Side-chain substitutions in a minibinder against a Paramecium peptidase C39-like domain

The surface covered by the binder was made up largely of loops, with short stretches of helix, and mixed hydrophobic side chains with charged and polar groups. It belonged to a peptidase C39-like domain-containing protein from Paramecium. All structures and binding effects described here were predicted by computation, and none was measured in the laboratory.

Target sequence: MGSFKYTVLILILLSTYGWGYKLRSITAYQNCDIKWGKEQLNNNSSKTICSNGSLLSCLSMILQTSSKPINSRAVNPAVLNKYLMNNNGYKQGDEINFSALSNIGVVFVKTVSDLKQAQDYFNSNHYIVLNLNYGKNYGVLIGFDDSDKSNVAYYINNPIVPSQTKVEAKDISVAIIFKAL

Starting minibinder, 73 residues: SAEEREEIDEANAPNMADFFAEADGVTLTPEQRQELVEIYLEIAREAGPGASFGELYDLFDKAAAEYFRRIQQ

Predicted structure:
């Protein structure tokens, strides 16, 4: 029995039992990127992708991560903004009509305030957009650590505040559930 | 909390300063960049923890434009 065999077994066990969670690899975009941040949200809006594009950017990250191109173009916030403008994807100003996404391979499932439901959907291969209490902002859930059931840590890609990588239940108003087809 | 919001604004302020300067084609010295960061933080503090990022953007857009005019004279 070589020490190498025990070392490999220990590393395998630690990788499967010693880690509380695994972060999902989800594309991260920023609202305030010069490539798209000055672009007006919907041609008739005074709002820009930088100023109000958090939800647009979150949806772009989901589409890109799930390999859902638009007209053979990889999705980013500018590409998605143009698609929505041309496909009845805006209801009023910058309000996104989620039904427009189904034609490009992402389906709105539901909105929940019960974060345990959001966890269950996340674990069953859904994408979760968290509506955050501060700033009328959104982040894409990339993982959670529920080792402390009284204080679950939610890990996010936040397109307007990229350095905010973790939030708690008190920071979240609702979770918006999407499925990639 | 107000403390958590302040940490978020502090982290975001350099990004906002850099974005607005690049968008307007303005090159900032390190001192000017820091002055613009402080302008953003004062706006965020006065607006309070309930303000949206869109509201901060609108307030900062005006303040940044005024700052750029001042330093380019």
């Amino acid at each position: 029995m070589g020490s190498f065999k025990y070392t490999v077994l220990i590393l395998i066990l630690l990788s499967t039992y010693g880690w509380g969670y695994k972060l999902r690899s989800i594309t991260a975009y920023q609202n305030c990127d010069i490539k798209w941040g000055k672009e007006q949200l919907n041609n008739n809006s005074s709002k820009t992708i930088c100023s109000n594009g958090s939800l647009l950017s979150c949806l772009s990250m989901i589409l890109q991560t799930s390999s859902k191109p638009i007209n053979s173009r990889a999705v980013n916030p500018a590409v998605l903004n143009k698609y929505l403008m041309n496909n009845n994807g805006y209801k009023q100003g910058d309000e996104i009509n989620f039904s427009a996404l189904s034609n490009i391979g992402v389906v709105f499932v539901k909105t929940v305030s019960d974060l345990k439901q959001a966890q269950d959907y996340f674990n069953s291969n859904h994408y979760i957009v968290l509506n955050l209490n501060y700033g009328k902002n959104y982040g894409v859930l990339i993982g959670f650590d529920d080792s402390d059931k009284s204080n679950v840590a939610y890990y996010i890609n936040n397109p307007i505040v990229p350095s905010q990588t973790k939030v708690e239940a008190k920071d979240i108003s609702v979770a918006i559930i999407f499925k990639a087809l | 909390s107000a403390e958590e919001r302040e940490e978020i604004d502090e982290a975001n302020a350099p990004n906002m300063a850099d974005f607005f300067a690049e968008a307007d084609g303005v090159t900032l010295t390190p001192e000017q960049r820091q002055e613009l960061v402080e302008i953003y933080l004062e706006i965020a503090r006065e607006a309070g923890p309930g303000a949206s990022f869109g509201e901060l953007y609108d307030l900062f857009d005006k303040a940044a434009a005024e700052y750029f005019r001042r330093i380019q004279q």

The binder met this surface mainly through its first and third helices. Each design was made from, and compared with, the best one obtained up to that point, termed the reference.

The first design, E4T+E22D, lost heavily to the reference on predicted affinity. In the binder's first helix, Glu4 had formed a salt bridge with target Lys170 while lying near the like charge of Asp171, and Glu22 had rested against target Ile34. The variant could not be placed reliably on the target. Loss of the salt bridge was a plausible cause, but its effect could not be separated from that of shortening residue 22.

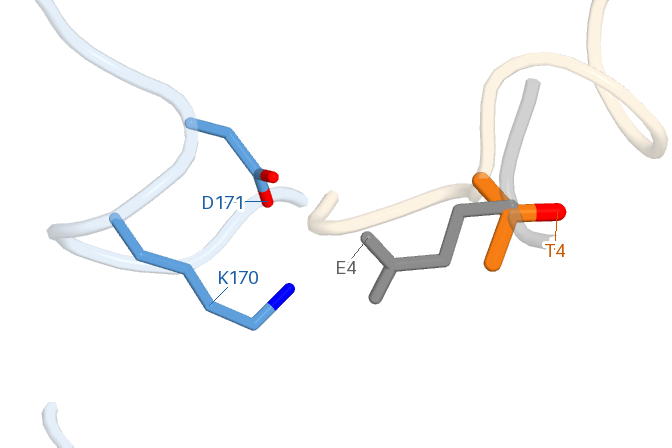
E4T laid onto the reference pose near target Lys170 and Asp171, with the old side chain gray, the new one orange and target residues blue. Only one of the repeated predictions is pictured each time, with dashes for its possible hydrogen bonds; some don't hold up in repeat predictions, and the text doesn't count them.

With F19L+S52H, predicted affinity was greatly diminished. Phe19, in the first helix, had lain against a patch formed by target Cys32, Asp33, Ile34, Gly37, Lys38 and Cys50, while Ser52, in a binder loop, had touched target Lys136. No dependable binding arrangement emerged. Leucine may have been too small to cover the patch as the ring had, although the histidine could also have contributed.

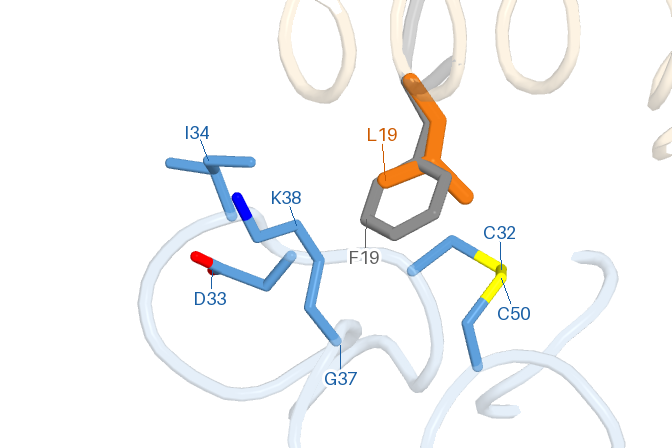
F19L laid onto the reference pose among target Cys32, Asp33, Ile34, Gly37, Lys38 and Cys50.

Put simply, N12Y+P49W was expected to make the binder hold the target far less tightly. In the first helix, Tyr12 reached target Ile160 as well as Val161, which Asn12 had already touched. In the binder loop, Trp49 leaned on target Tyr134, which proline had only grazed. These added contacts did not explain the decline, and the starting design remained the reference.

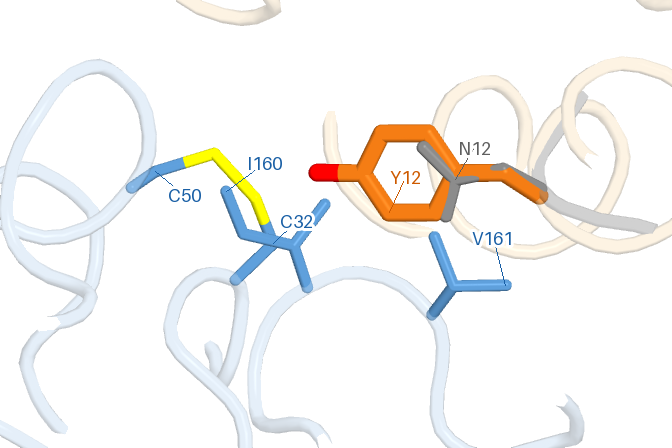
N12Y with target Cys32, Cys50, Ile160 and Val161.

The modelled complex suggested that S1Q+N12L tightened binding. Neither serine nor glutamine at the binder's N-terminus made lasting contact with the target, whereas Leu12 extended the contact with target Val161 to Ile160. Elsewhere, binder Arg5 gained a hydrogen bond to target Tyr134, and binder Phe53 met target Cys50 but lost its backbone hydrogen bond with Gly135. Placing an aliphatic side chain against two aliphatic partners seemed the likelier source of the gain, though it was not tested alone. Both substitutions were carried forward.

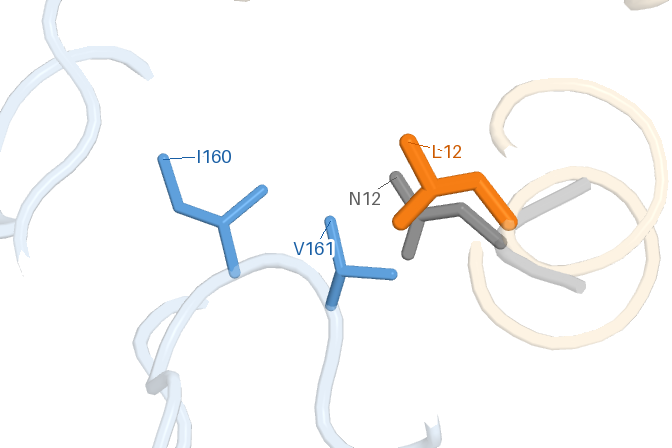
N12L beside target Ile160 and Val161.

As for E4W+Y57W, the design was predicted to bind much worse than the new reference. It removed the charge that paired binder Glu4 with target Lys170 and enlarged Tyr57, a third-helix residue seated against target Cys50 and Ser51. The resulting complex was too uncertain for contacts to be assigned. The lost charge pair, the bulk of either tryptophan, or a combination might have been responsible.

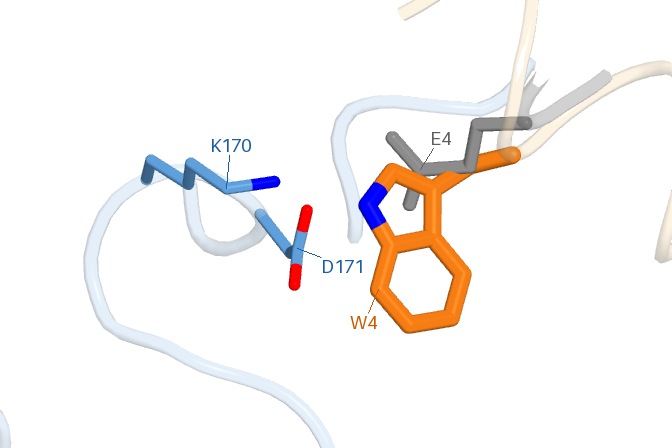
E4W laid onto the reference pose near target Lys170 and Asp171.

L56F represented a large regression in computed binding. Leu56, in the third helix, had only brushed target Tyr134, yet with phenylalanine there the binder had no well-defined position on the target. So marginal a contact offered little explanation, although the larger, rigid ring might have disturbed the packing of the binder's own helices.

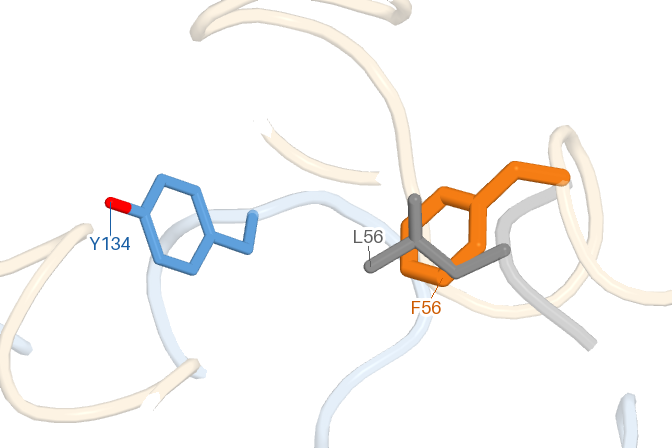
L56F next to target Tyr134.

Against the reference, F19Y won on predicted affinity. The ring stayed against target Cys32, Asp33, Ile34, Gly37 and Cys50, and the residue now formed hydrogen bonds to the backbone of Gly37 and Lys38. Because tyrosine differs from phenylalanine only by a hydroxyl, the gain probably came from satisfying polar backbone groups while preserving the aromatic packing.

Other contacts shifted as well. Binder Asp9 and Ser52 settled against target Tyr134 and Lys136, respectively, and the backbone of binder Ala23 gained a hydrogen bond to target Lys38. Binder Arg5 lost its hydrogen bond to Tyr134, while Leu12 drew away from target Val161 and Phe53 from target Cys50. F19Y became part of the reference.

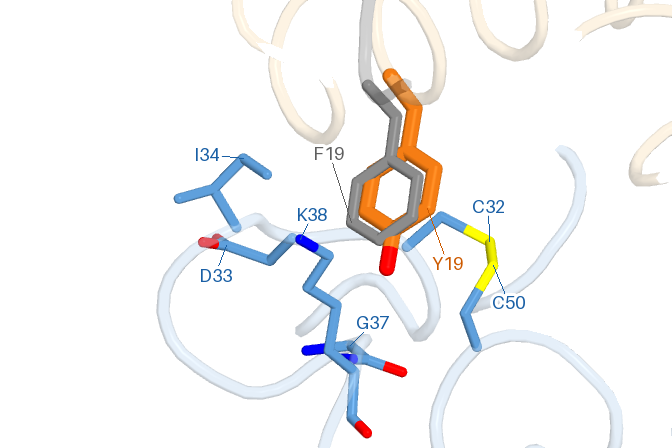
F19Y among target Cys32, Asp33, Ile34, Gly37, Lys38 and Cys50.

With A23W, predicted affinity was diminished. The backbone hydrogen bond from this first-helix position to target Lys38 gave way to packing of the indole against Ile34 and Lys38. The same lysine also gained a contact with binder Tyr19 and a hydrogen bond with binder Tyr57. The added contacts did not account for the loss, though accommodating so large a ring beside the lysine may have carried a cost.

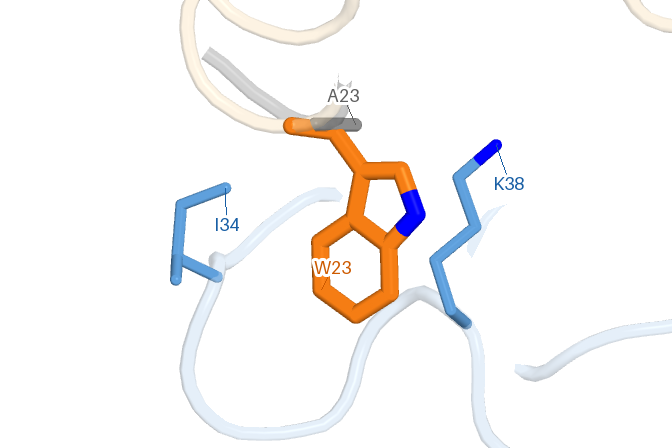
A23W beside target Ile34 and Lys38.

In simple terms, P14R was expected to make the binder hold the target more tightly. Neither residue at this first-helix position was in sustained contact with the target. Along the same helix, however, Ile8 gained a contact with target Gln164, and Leu12 moved from target Ile160 to Tyr134 and Val161. Proline lacks the amide hydrogen needed for regular helical bonding, so its removal may have steadied or reshaped the helix presenting these residues. The substitution was carried forward.

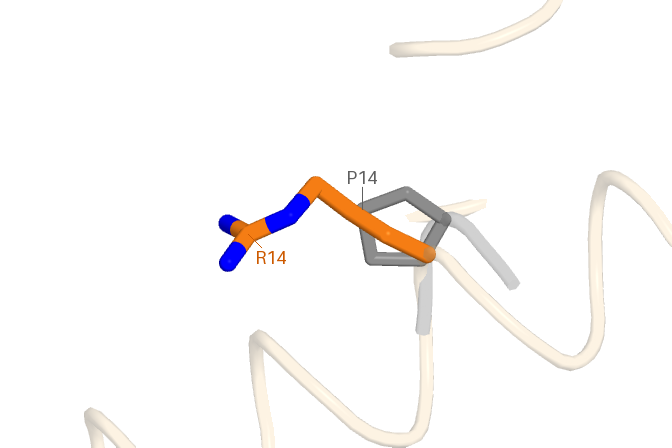
P14R, with no target residue near enough to be drawn.

The modelled complex suggested that S52E left binding essentially unchanged. Glutamate at this loop position lay against target Lys136, as serine had. Although the charges were complementary, no salt bridge appeared, which may explain the lack of benefit. The reference kept Ser52.

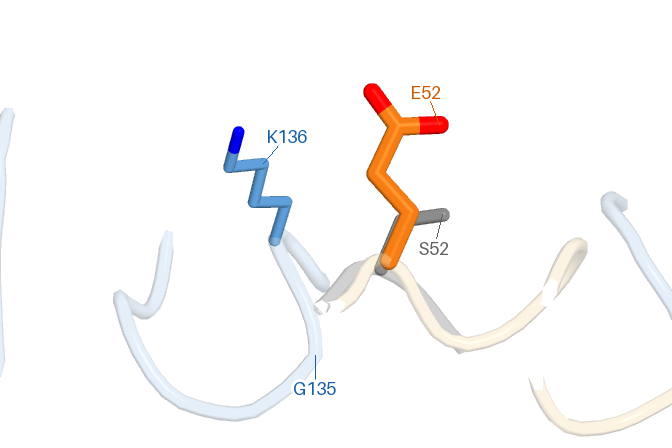
S52E with target Gly135 and Lys136.

In the case of D9I+F53L, the design was predicted to bind far worse. In the reference, Asp9 of the first helix both touched and hydrogen bonded to target Tyr134. Phe53 of the third helix lay against target Cys32, Ser51 and Ile160, and its backbone was again bonded to that of Gly135. No trustworthy placement was found for the variant. An isoleucine side chain cannot hydrogen bond and leucine offers less surface than phenylalanine, so either change could have been damaging.

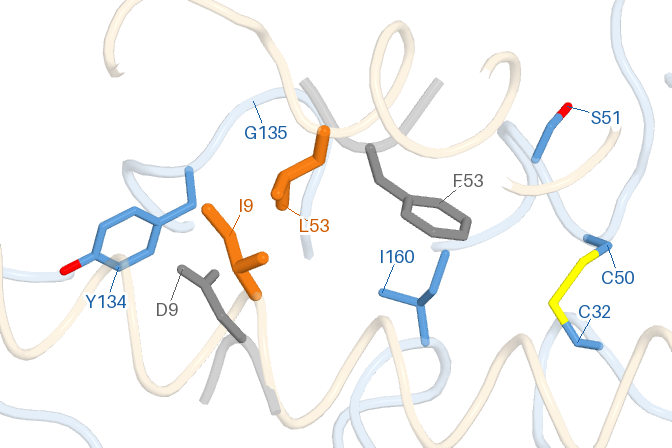
D9I+F53L with target Cys32, Cys50, Ser51, Tyr134, Gly135 and Ile160.

E22D+A23V represented no appreciable change in computed binding. The shorter Asp22 kept only a glancing contact with target Ile34, while Val23 rested against target Lys38 in place of the alanine's backbone hydrogen bond. Neither was retained. The tolerance of E22D here pointed toward E4T as the costly change in the first design, although the surrounding sequence differed.

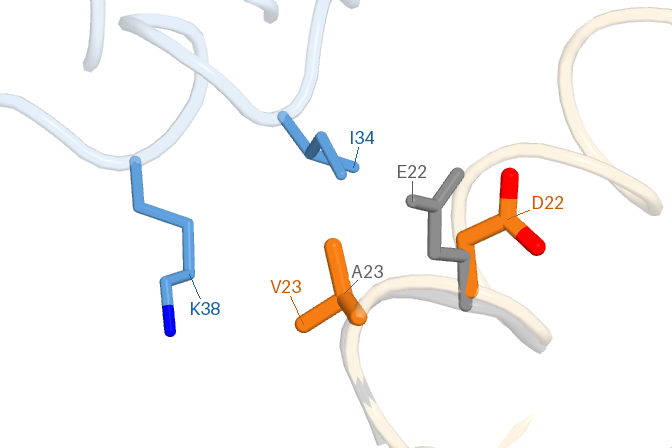
E22D+A23V beside target Ile34 and Lys38.

Against the reference, E22N+A23L roughly tied on predicted affinity. Asn22 preserved the contact with target Ile34, suggesting that the negative charge was dispensable, and Leu23 exchanged the backbone hydrogen bond for packing against target Ile34 and Lys38. In these pairings, position 23 thus appeared to accept medium-sized aliphatic side chains more readily than it had accepted tryptophan. The reference was unchanged.

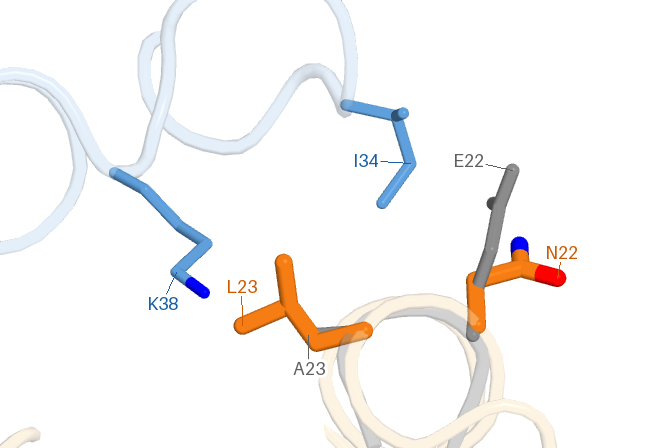
E22N+A23L beside target Ile34 and Lys38.

With L12F+M16L, predicted affinity was sharply diminished. Leu12 had fitted against target Tyr134 and Val161, and Met16, one turn further along the first helix, against target Cys32. The variant's position on the target could not be established. Both designs with an aromatic residue at position 12 had now fared badly, hinting at limited room, but each carried a second substitution. Here, replacing flexible methionine with branched leucine could equally have mattered.

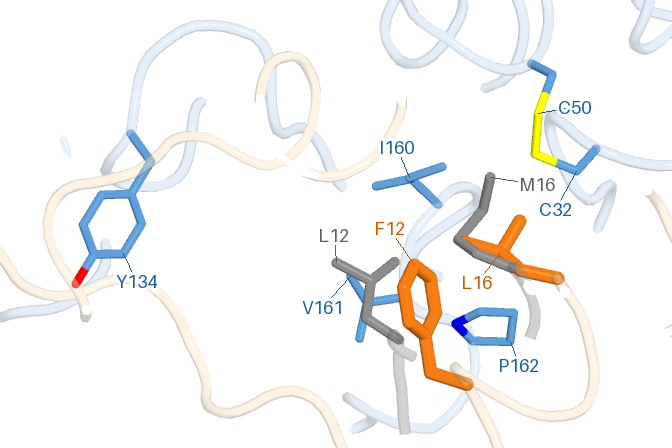
L12F+M16L with target Cys32, Cys50, Tyr134, Ile160, Val161 and Pro162.

Stated plainly, Y19M was expected to make the binder hold the target much less tightly. Tyr19 had covered target Cys32, Ile34, Gly37 and Cys50 while hydrogen bonding to the backbone of Gly37 and Lys38, and with methionine no reliable complex was obtained. Methionine has neither a flat ring nor a hydroxyl, so this single substitution suggested that hydrophobicity alone was insufficient, in keeping with the earlier design containing F19L.

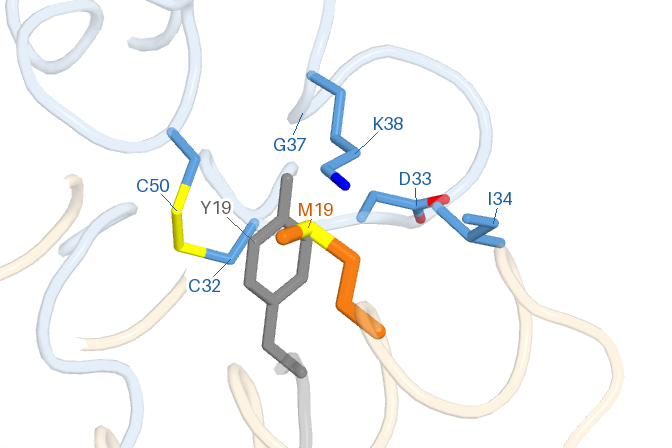
Y19M among target Cys32, Asp33, Ile34, Gly37, Lys38 and Cys50.

The best design overall carried S1Q+N12L+P14R+F19Y. It was predicted to bind far better than the starting minibinder, and its interface was modelled with confidence.

Final sequence: QAEEREEIDEALARNMADYFAEADGVTLTPEQRQELVEIYLEIAREAGPGASFGELYDLFDKAAAEYFRRIQQ

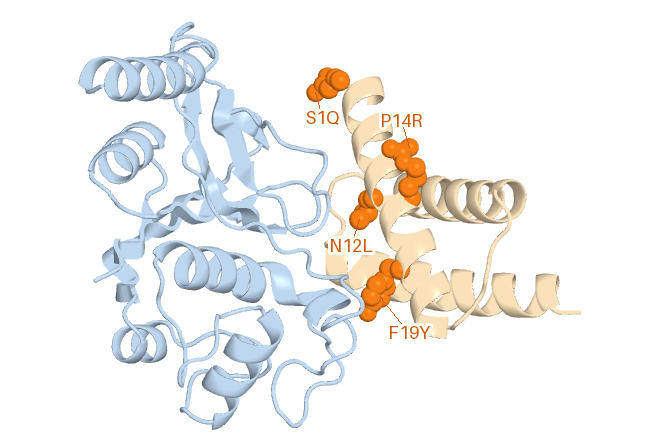
The whole final complex, with the target pale blue, the binder pale orange and the side chains that differ from the start as orange spheres.

Taken together, the predictions favored a binder that combined close hydrophobic packing with hydrogen bonds to the target's loops. The clearest preference was for tyrosine at binder position 19, with its ring on the patch around target Cys32 and Ile34 and its hydroxyl reaching the backbone of Gly37 and Lys38. Aliphatic Ile8 and Leu12 met target Tyr134 and Val161, supported by polar Asp9 at Tyr134 and Met16 at Cys32. From the third helix, aromatic Phe53 and Tyr57 covered the region around target Ser51, although their importance, like that of positions 9, 12 and 16, was inferred only from paired substitutions. Away from the interface, arginine was preferred to proline at position 14.

Binder positions 22 and 52 tolerated some polar replacements, and position 23 accepted alanine, valine or leucine. The predictions argued against a non-aromatic residue at 19, tryptophan at 23 and phenylalanine at 56. Less certainly, they disfavored aromatic residues at 12 and replacement of Glu4, even though its salt bridge was absent from the final model. Added bulk could create new contacts while weakening predicted binding, so the size and chemistry of a side chain appeared to matter more than how much of the target it touched.